Target, a VapC family toxin of a type II toxin-antitoxin system from Lichenihabitans: MKAVLIDTHALAWGLYASRRLSNVARTTIGEAENVFVSPASLYEMAHKVRLGKWPEMAPFLPNLIDELVEQGIEMVQLDAKICVLAGSMAWPHRDPFDRLLATTALSHAVPIVSADSIFDGIVSRIW

Starting design, a 90-residue minibinder: RLPPFEFGERLSKVLSEFMKWAKKKAKKNGKKLPSIDEVAEEIKKRFKKYFSKAKFSEVSAKIVFSVMLYHLSLLKKKLERRERGEEEEE

Predicted structure:
């Protein structure tokens, strides 16, 4: 029985079948019993679209939440305790989204599916 | 159940074929995009081809249309720049 948390880029790359989603990531997600996504990733994606940094995701946003539910991807809660822990964690990495994702993965005792090696040593990473 | 992201695999196929069609039509039409009616009918045809076996909802169709229209808008901008002489034809 396996559960995984997918990071923002892995989510996007899965949604439009990008070659950037590794074969290991694709297999792991396909075999997982639970695939989690954080509301922090949805915020990050929408924010980057608004700033013009991620225009290819713009057409997904109006119906994204409903589509994730249909694909069986579970949005985990970003509760106050996770937010405080993410802000306080003894980790020099400054990116608030990565800190929220790492704390979420730790709180659920699951690995993160992410291409970003910054997670190594903080949470188990699959790529 | 179907693996997560089966939607993305099917979307990729629709996008590839739709854009090939759109570029070919633009070439035949003096570098003008097909009409809105032609676009809508072609998107519906491609959606039925790749999504008919799975029970994809109205939400799936809305996303497919939005993605196709987004990429068509990129093609439109590219053709307009070529018309003004700002970019080489592919």
């Amino acid at each position: 029985m396996k559960a995984v948390l997918i990071d923002t880029h892995a989510l996007a790359w899965g949604l439009y079948a990008s070659r950037r989603l590794s074969n290991v990531a694709r297999t792991t997600i396909g075999e997982a019993e639970n695939v989690f996504v954080s509301p922090a990733s949805l915020y990050e994606m929408a924010h980057k679209v608004r700033l013009g940094k991620w225009p290819e995701m713009a057409p997904f946003l109006p119906n994204l939440i409903d589509e994730l539910v249909e694909q069986g991807i579970e949005m985990v809660q970003l509760d106050a305790k996770i937010c405080v822990l993410a802000g306080s964690m003894a980790w020099p990495h400054r990116d608030p989204f990565d800190r929220l994702l790492a704390t979420t993965a730790l709180s659920h005792a699951v690995p993160i599916v992410s291409a970003d090696s910054i997670f190594d040593g903080i949470v188990s990473r699959i790529w | 159940r179907l693996p997560p992201f089966e939607f993305g695999e099917r979307l990729s196929k629709v996008l590839s074929e739709f854009m090939k069609w759109a570029k070919k039509k633009a070439k035949k039409n003096g570098k003008k995009l097909p009409s809105i009616d032609e676009v809508a009918e072609e998107i519906k045809k491609r959606f039925k081809k790749y999504f008919s076996k799975a029970k994809f909802s109205e939400v799936s169709a809305k996303i497919v249309f939005s993605v196709m229209l987004y990429h068509l808008s990129l093609l439109k901008k590219k053709l307009e720049r070529r018309e003004r002489g700002e970019e080489e034809e592919e």

The site is mostly helical and runs across two stretches of the target, roughly I6 to G30 and P55 to I73. The binder faces it with the start of helix 1, with helix 3 and with the loop leading into helix 3. Every structure and outcome here is a computed prediction, untested by experiment.

All mutations are in the binder. Each mutant is made from the template, the best design so far, and compared with it.

## Mutant 1: E9A

Q: What does E9A, in helix 1, do to the starting design?

A: The modelled interface deteriorates. Binder E9 forms a salt bridge with target R26, whereas alanine only grazes target A17. Binder R1 gains a hydrogen bond to the backbone of target V69, but this apparently cannot replace the charge pair.

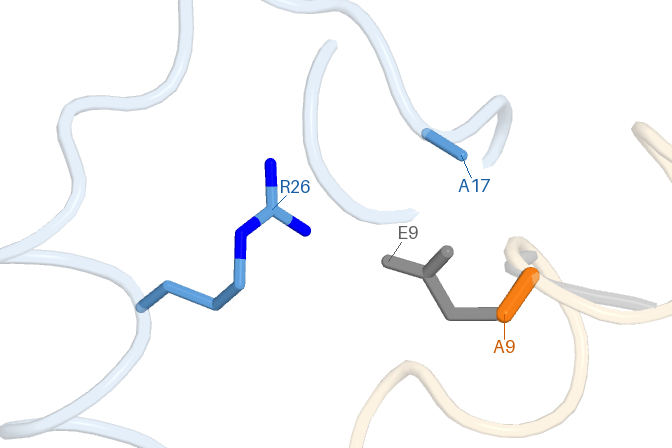
E9A with target A17 and R26, showing the old side chain in gray, the new one in orange and target residues in blue. Dashes in these pictures mark polar contacts in a single prediction; the text follows the consensus of the predictions, so the two can differ.

## Mutant 2: I63F

Q: How does I63F, in helix 3, fare?

A: It makes the modelled interface deteriorate sharply. Binder I63 rests against target F60, N63 and E67, but the mutant cannot be placed with confidence. The aromatic ring may be too bulky for this spot.

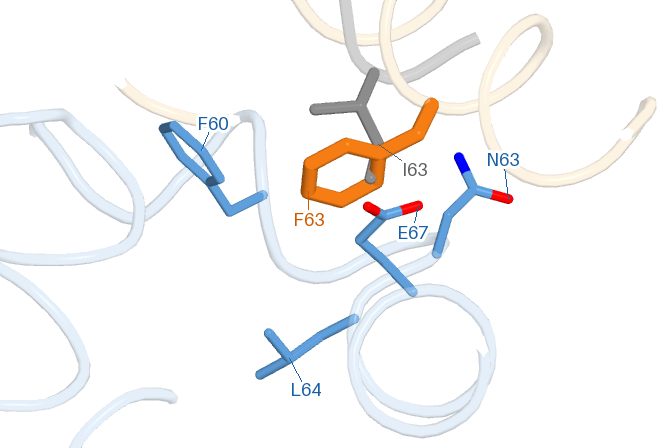
I63F with target F60, N63, L64 and E67.

## Mutant 3: K62M

Q: What follows from K62M, also in helix 3?

A: The modelled interface deteriorates greatly. Lysine and methionine both lie against target N63, so the contacts do not explain the result. Losing a polar group beside that asparagine is one possible cause.

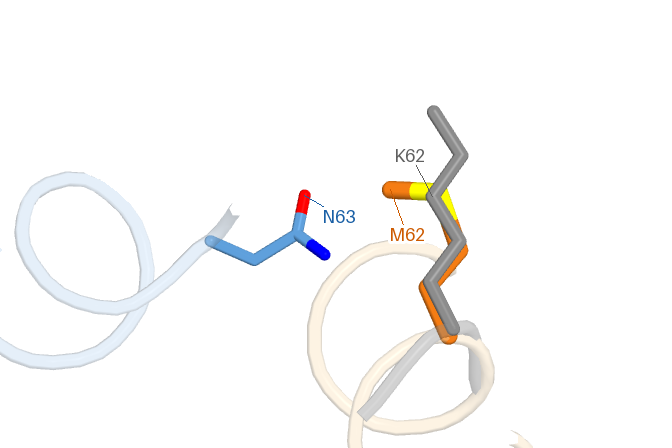
K62M beside target N63.

## Mutant 4: E9M

Q: What happens with E9M in helix 1?

A: With methionine, the modelled interface deteriorates. The side chain brushes target A17 and R26 but cannot form a salt bridge, and binder Y70 loses contact with target E56. Taken with E9A, this suggests that length is no substitute for negative charge.

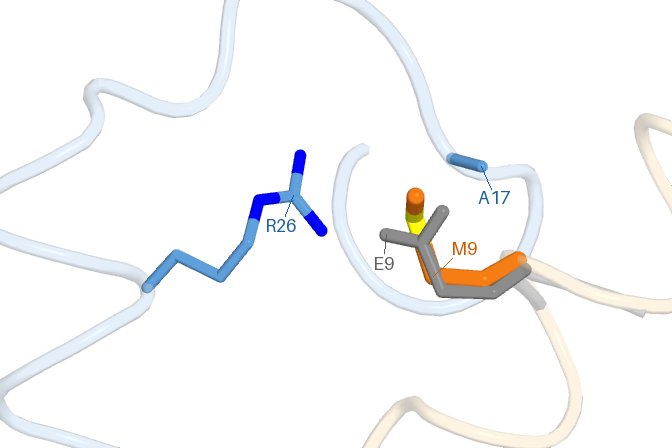
E9M with target A17 and R26.

## Mutant 5: P4F

Q: What is the effect of P4F, at the start of helix 1?

A: The modelled interface improves, and this mutant becomes the template. Proline contacts target I29 and I73. Phenylalanine keeps these and reaches target I6, L11, G14, L15, L68 and Q71, probably filling a largely hydrophobic pocket that proline is too small to occupy. It takes over ground from binder F5, which leaves target G14 and I29 and now lies against R26.

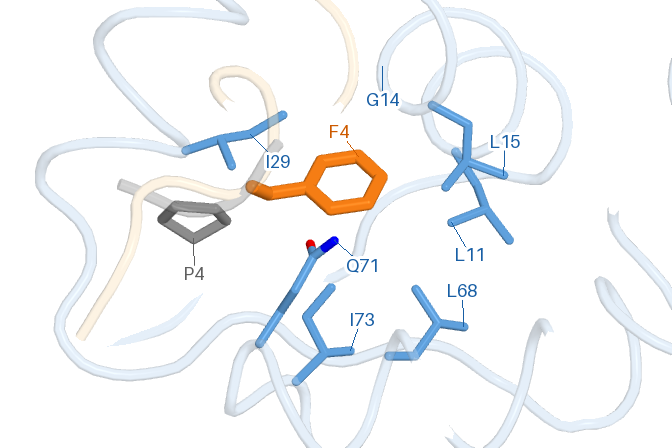
P4F among target L11, G14, L15, I29, L68, Q71 and I73.

## Mutant 6: F5W

Q: With F4 in place, what does F5W do next door?

A: Tryptophan improves the modelled interface and joins the template. Where phenylalanine leans on target R26, the larger ring system also covers target G14, L21 and I29. W5 hydrogen-bonds to the R26 backbone too, presumably through an indole NH that phenylalanine lacks.

Nearby, binder P3 meets target G30, binder F7 meets target L15, and binder G8 forms a backbone hydrogen bond with target G14. These gains seem to outweigh the contacts lost between binder F4 and target L68 and between binder Y70 and target E56.

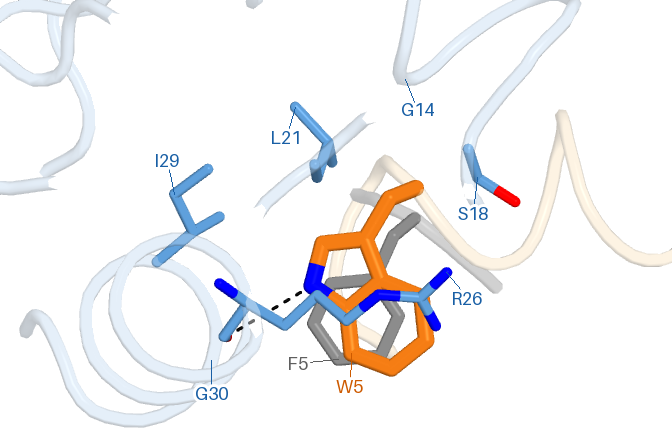
F5W among target G14, S18, L21, R26, I29 and G30.

## Mutant 7: S60G

Q: How does the design respond to S60G in helix 3?

A: The modelled interface deteriorates severely. Binder S60 hydrogen-bonds to target E67 through both side chain and backbone, while glycine hardly reaches it. Binder F7 and G8 also lose their hold on the target, despite new contacts from binder R1, S66 and Y70. The hydroxyl probably helps position the binder, and glycine may also loosen the helix.

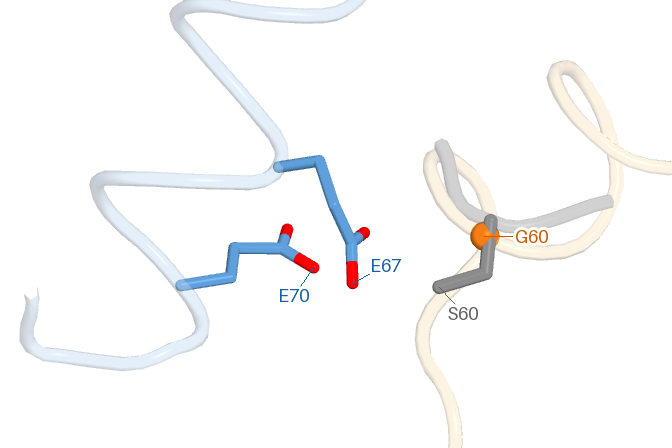
S60G with target E67 and E70.

## Mutant 8: W5G

Q: What comes of W5G in helix 1?

A: Here the modelled interface deteriorates. Tryptophan's packing and its hydrogen bond to target R26 give way to a faint touch on target G14. Binder P3, F4 and F7 also lose contacts, although binder Y70 regains target E56. The ring seems to steady its neighbours.

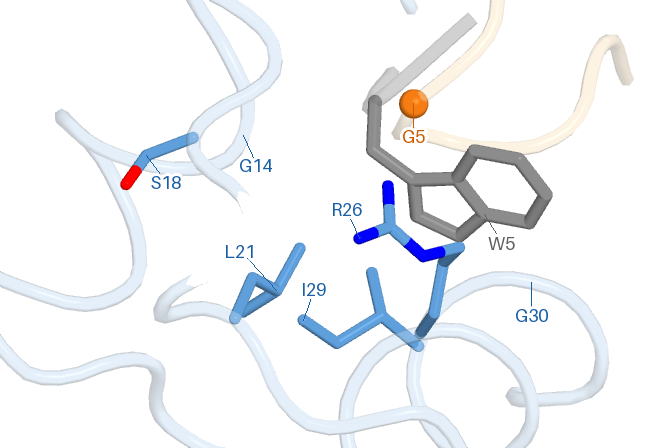
W5G among target G14, S18, L21, R26, I29 and G30.

## Mutant 9: K28E, F56Y, S66L

Q: What do K28E in helix 1, F56Y in the loop and S66L in helix 3 do together?

A: Together they improve the modelled interface, and all three enter the template. Binder position 28 has no lasting target contact either way, position 56 still skims target E67 and Q71, and position 66 still rests on target P59. Leucine may suit that nonpolar ring better than serine does, but the contacts offer no clear explanation and no single mutation can be credited.

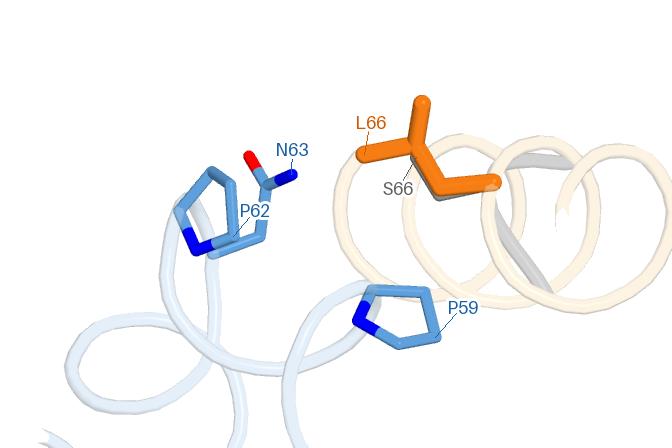
S66L with target P59, P62 and N63.

## Mutant 10: K55R

Q: What does K55R do in the loop before helix 3?

A: The modelled interface is essentially unchanged, so the template keeps lysine. K55 only grazes target E70 and Q71, and arginine grazes just Q71. Swapping one positive side chain for another seems to matter little at this edge.

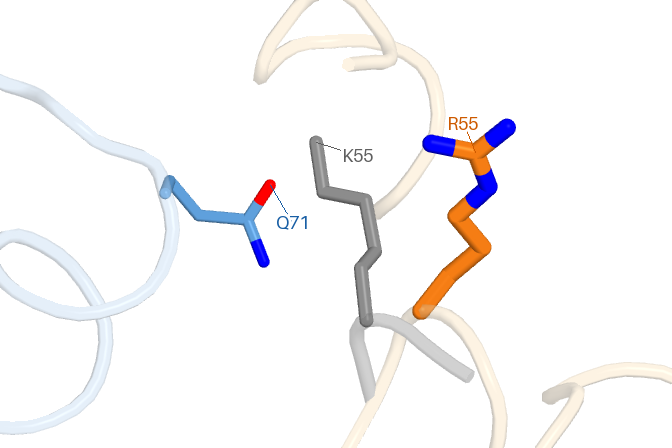
K55R beside target Q71.

## Mutant 11: V59I, I63V, V67L

Q: How do V59I, I63V and V67L, all in helix 3, fare as a set?

A: The modelled interface deteriorates steeply. Binder position 59 loses target E70, position 63 loses target N63, and position 67 stays on target P59 and F60. Binder S60, K62 and L66 also shed contacts, while binder Y70 gains a hydrogen bond to the backbone of target P55. Even these conservative swaps may shift the helix, though their individual effects cannot be separated.

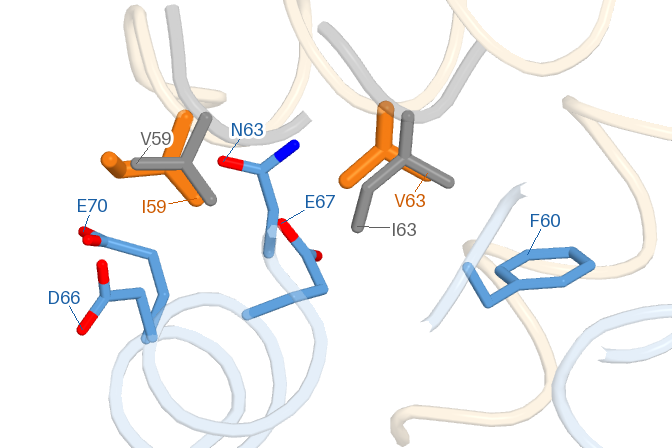
V59I and I63V with target F60, N63, D66, E67 and E70.

## Mutant 12: V59M

Q: What about V59M alone?

A: This mutation makes the modelled interface deteriorate. Binder V59 sits against target D66, E67 and E70. Methionine keeps D66 and E67 but trades E70 for N63. Isoleucine in the previous mutant also lost E70, so compact valine may fit this spot better than larger side chains.

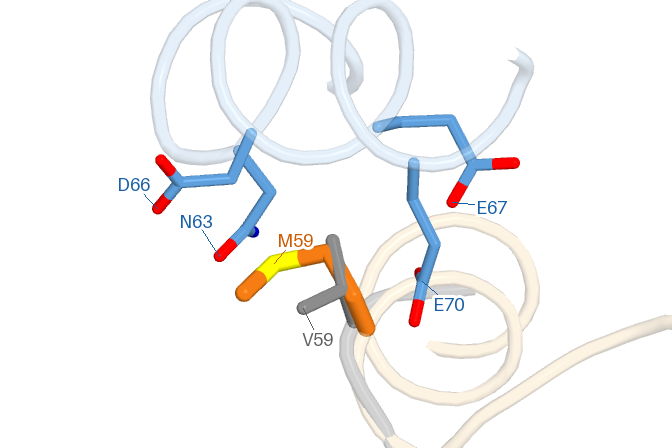
V59M with target N63, D66, E67 and E70.

## Mutant 13: E9D, Y56L, K62V

Q: What results from combining E9D in helix 1, Y56L in the loop and K62V in helix 3?

A: The modelled interface deteriorates drastically, and no reliable binding arrangement emerges. In the template, binder E9 pairs with target R26 and hydrogen-bonds to S18, binder Y56 skims target E67 and Q71, and binder K62 lies on target N63. Aspartate may be too short, or valine too nonpolar, but any of the three mutations could be responsible.

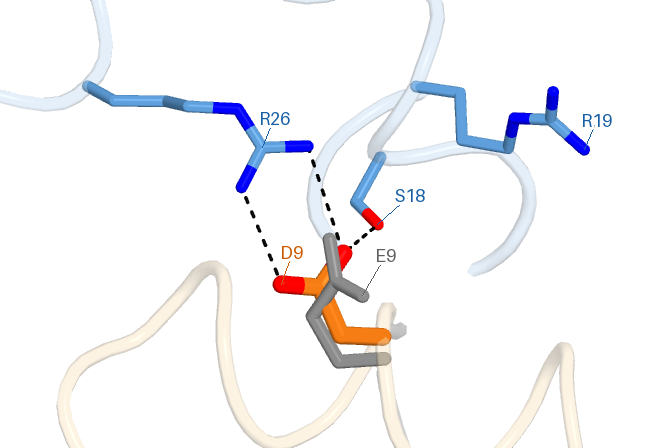
E9D with target S18, R19 and R26.

## Mutant 14: K62N

Q: What happens with K62N in helix 3?

A: The modelled interface holds about level, and lysine stays. Asparagine makes only slight contact with target N63, so neither close packing nor positive charge looks essential. Set beside K62M and the mutant containing K62V, this hints that polarity is what counts.

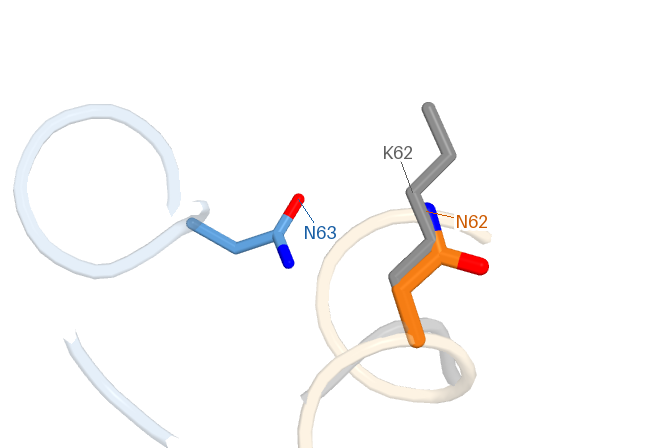
K62N beside target N63.

## Mutant 15: W5F

Q: What does W5F, a return to the starting residue, do?

A: The modelled interface deteriorates. Phenylalanine contacts target L21, R26, I29 and G30, but loses G14 and the hydrogen bond to the R26 backbone. The contacts that binder P3, F7 and G8 gained with tryptophan vanish, and new ones from binder R1, F4 and S12 apparently do not compensate. An aromatic ring alone seems unable to match the indole.

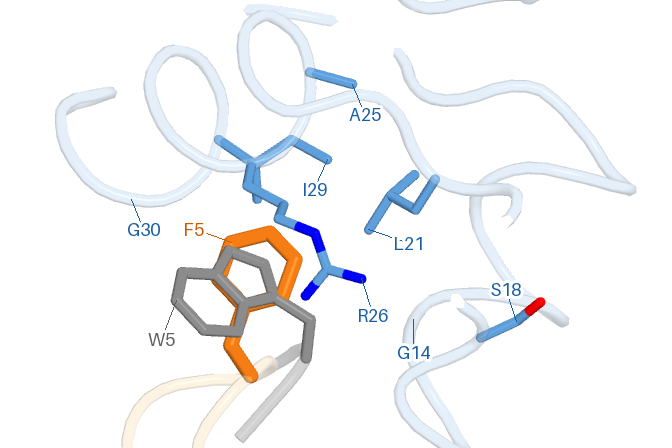
W5F among target G14, S18, L21, A25, R26, I29 and G30.

## Mutant 16: W5G

Q: How does W5G fare now that the template carries E28, Y56 and L66?

A: This time the modelled interface deteriorates heavily. Glycine merely brushes target G14 and Q71, and binder P3, F4 and F7 lose the same contacts as in mutant 8. The contacts do not explain the larger drop, though the comparison is now with a better template.

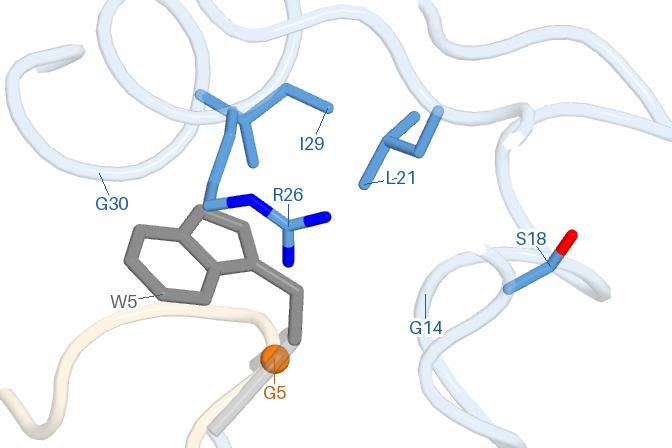
W5G with target G14, S18, L21, R26, I29 and G30.

## Mutant 17: F7I, I63V, Y70R

Q: What is the joint effect of F7I in helix 1 with I63V and Y70R in helix 3?

A: The modelled interface deteriorates sharply, leaving the binder's position uncertain. In the template, binder F7 lies on target L15 and E67, binder I63 on target F60, N63 and E67, and binder Y70 on target P55 and P59. Removing two rings and shortening the isoleucine probably costs packing, but the blame cannot be divided.

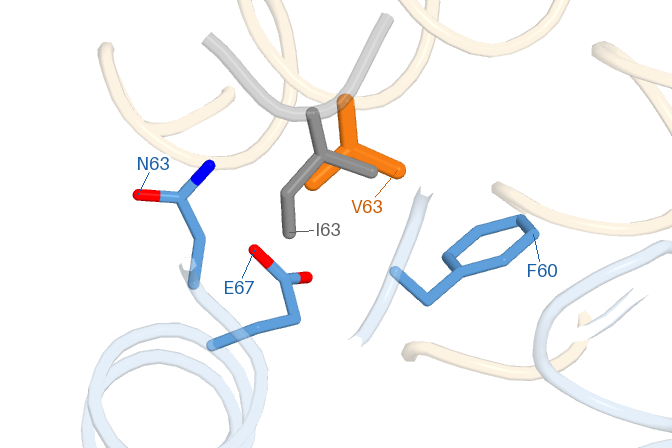
I63V with target F60, N63 and E67.

## Mutant 18: F7L

Q: What does F7L do by itself?

A: Leucine makes the modelled interface deteriorate greatly. It keeps target E67 but loses L15. Binder P3 leaves target G30, binder F4 leaves target I73, and binder W5 loses its hydrogen bond, although binder R1 and F4 find new contacts. The phenyl ring appears to span the two stretches of the site in a way leucine cannot.

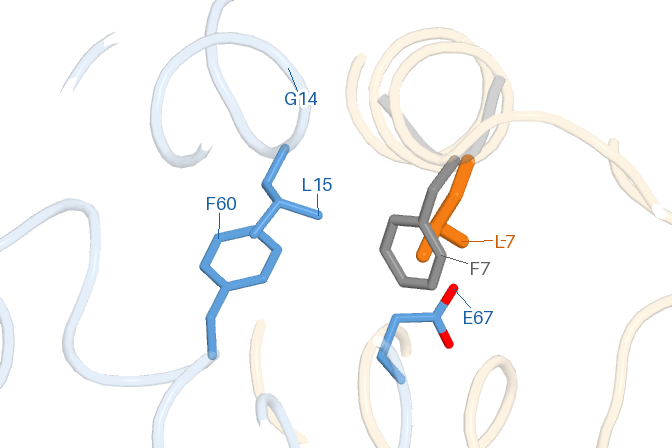
F7L with target G14, L15, F60 and E67.

## What the target wants

The best design is mutant 9, carrying P4F, F5W, K28E, F56Y and S66L: RLPFWEFGERLSKVLSEFMKWAKKKAKENGKKLPSIDEVAEEIKKRFKKYFSKAKYSEVSAKIVFLVMLYHLSLLKKKLERRERGEEEEE

Its modelled interface is greatly improved over the start and is predicted with confidence.

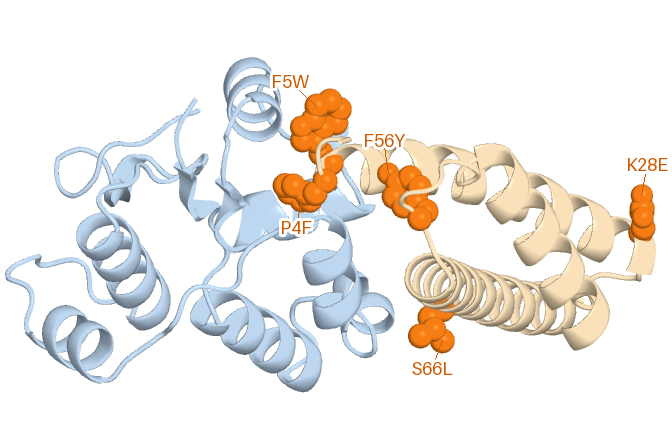
The final complex, with the target in pale blue, the binder in pale orange and side chains that differ from the start as orange spheres.

In binder helix 1, the predictions favor an aromatic cluster: F4 in the pocket around target I6, L11, I29 and I73, W5 covering target G14 and L21 while hydrogen-bonding to the R26 backbone, and F7 spanning target L15 and E67. Beside it they favor glutamate at position 9, paired with target R26.

In helix 3, they favor compact V59 against target D66, E67 and E70, the S60 hydroxyl on target E67, a polar residue at 62, and isoleucine at 63 against target F60. Binder L66, V67 and Y70 cover the surface around target P59, though none is tested alone.

The predictions argue against smaller side chains at binder positions 5 and 7, loss of the charge at 9, glycine at 60, methionine at 59 or 62, and phenylalanine at 63.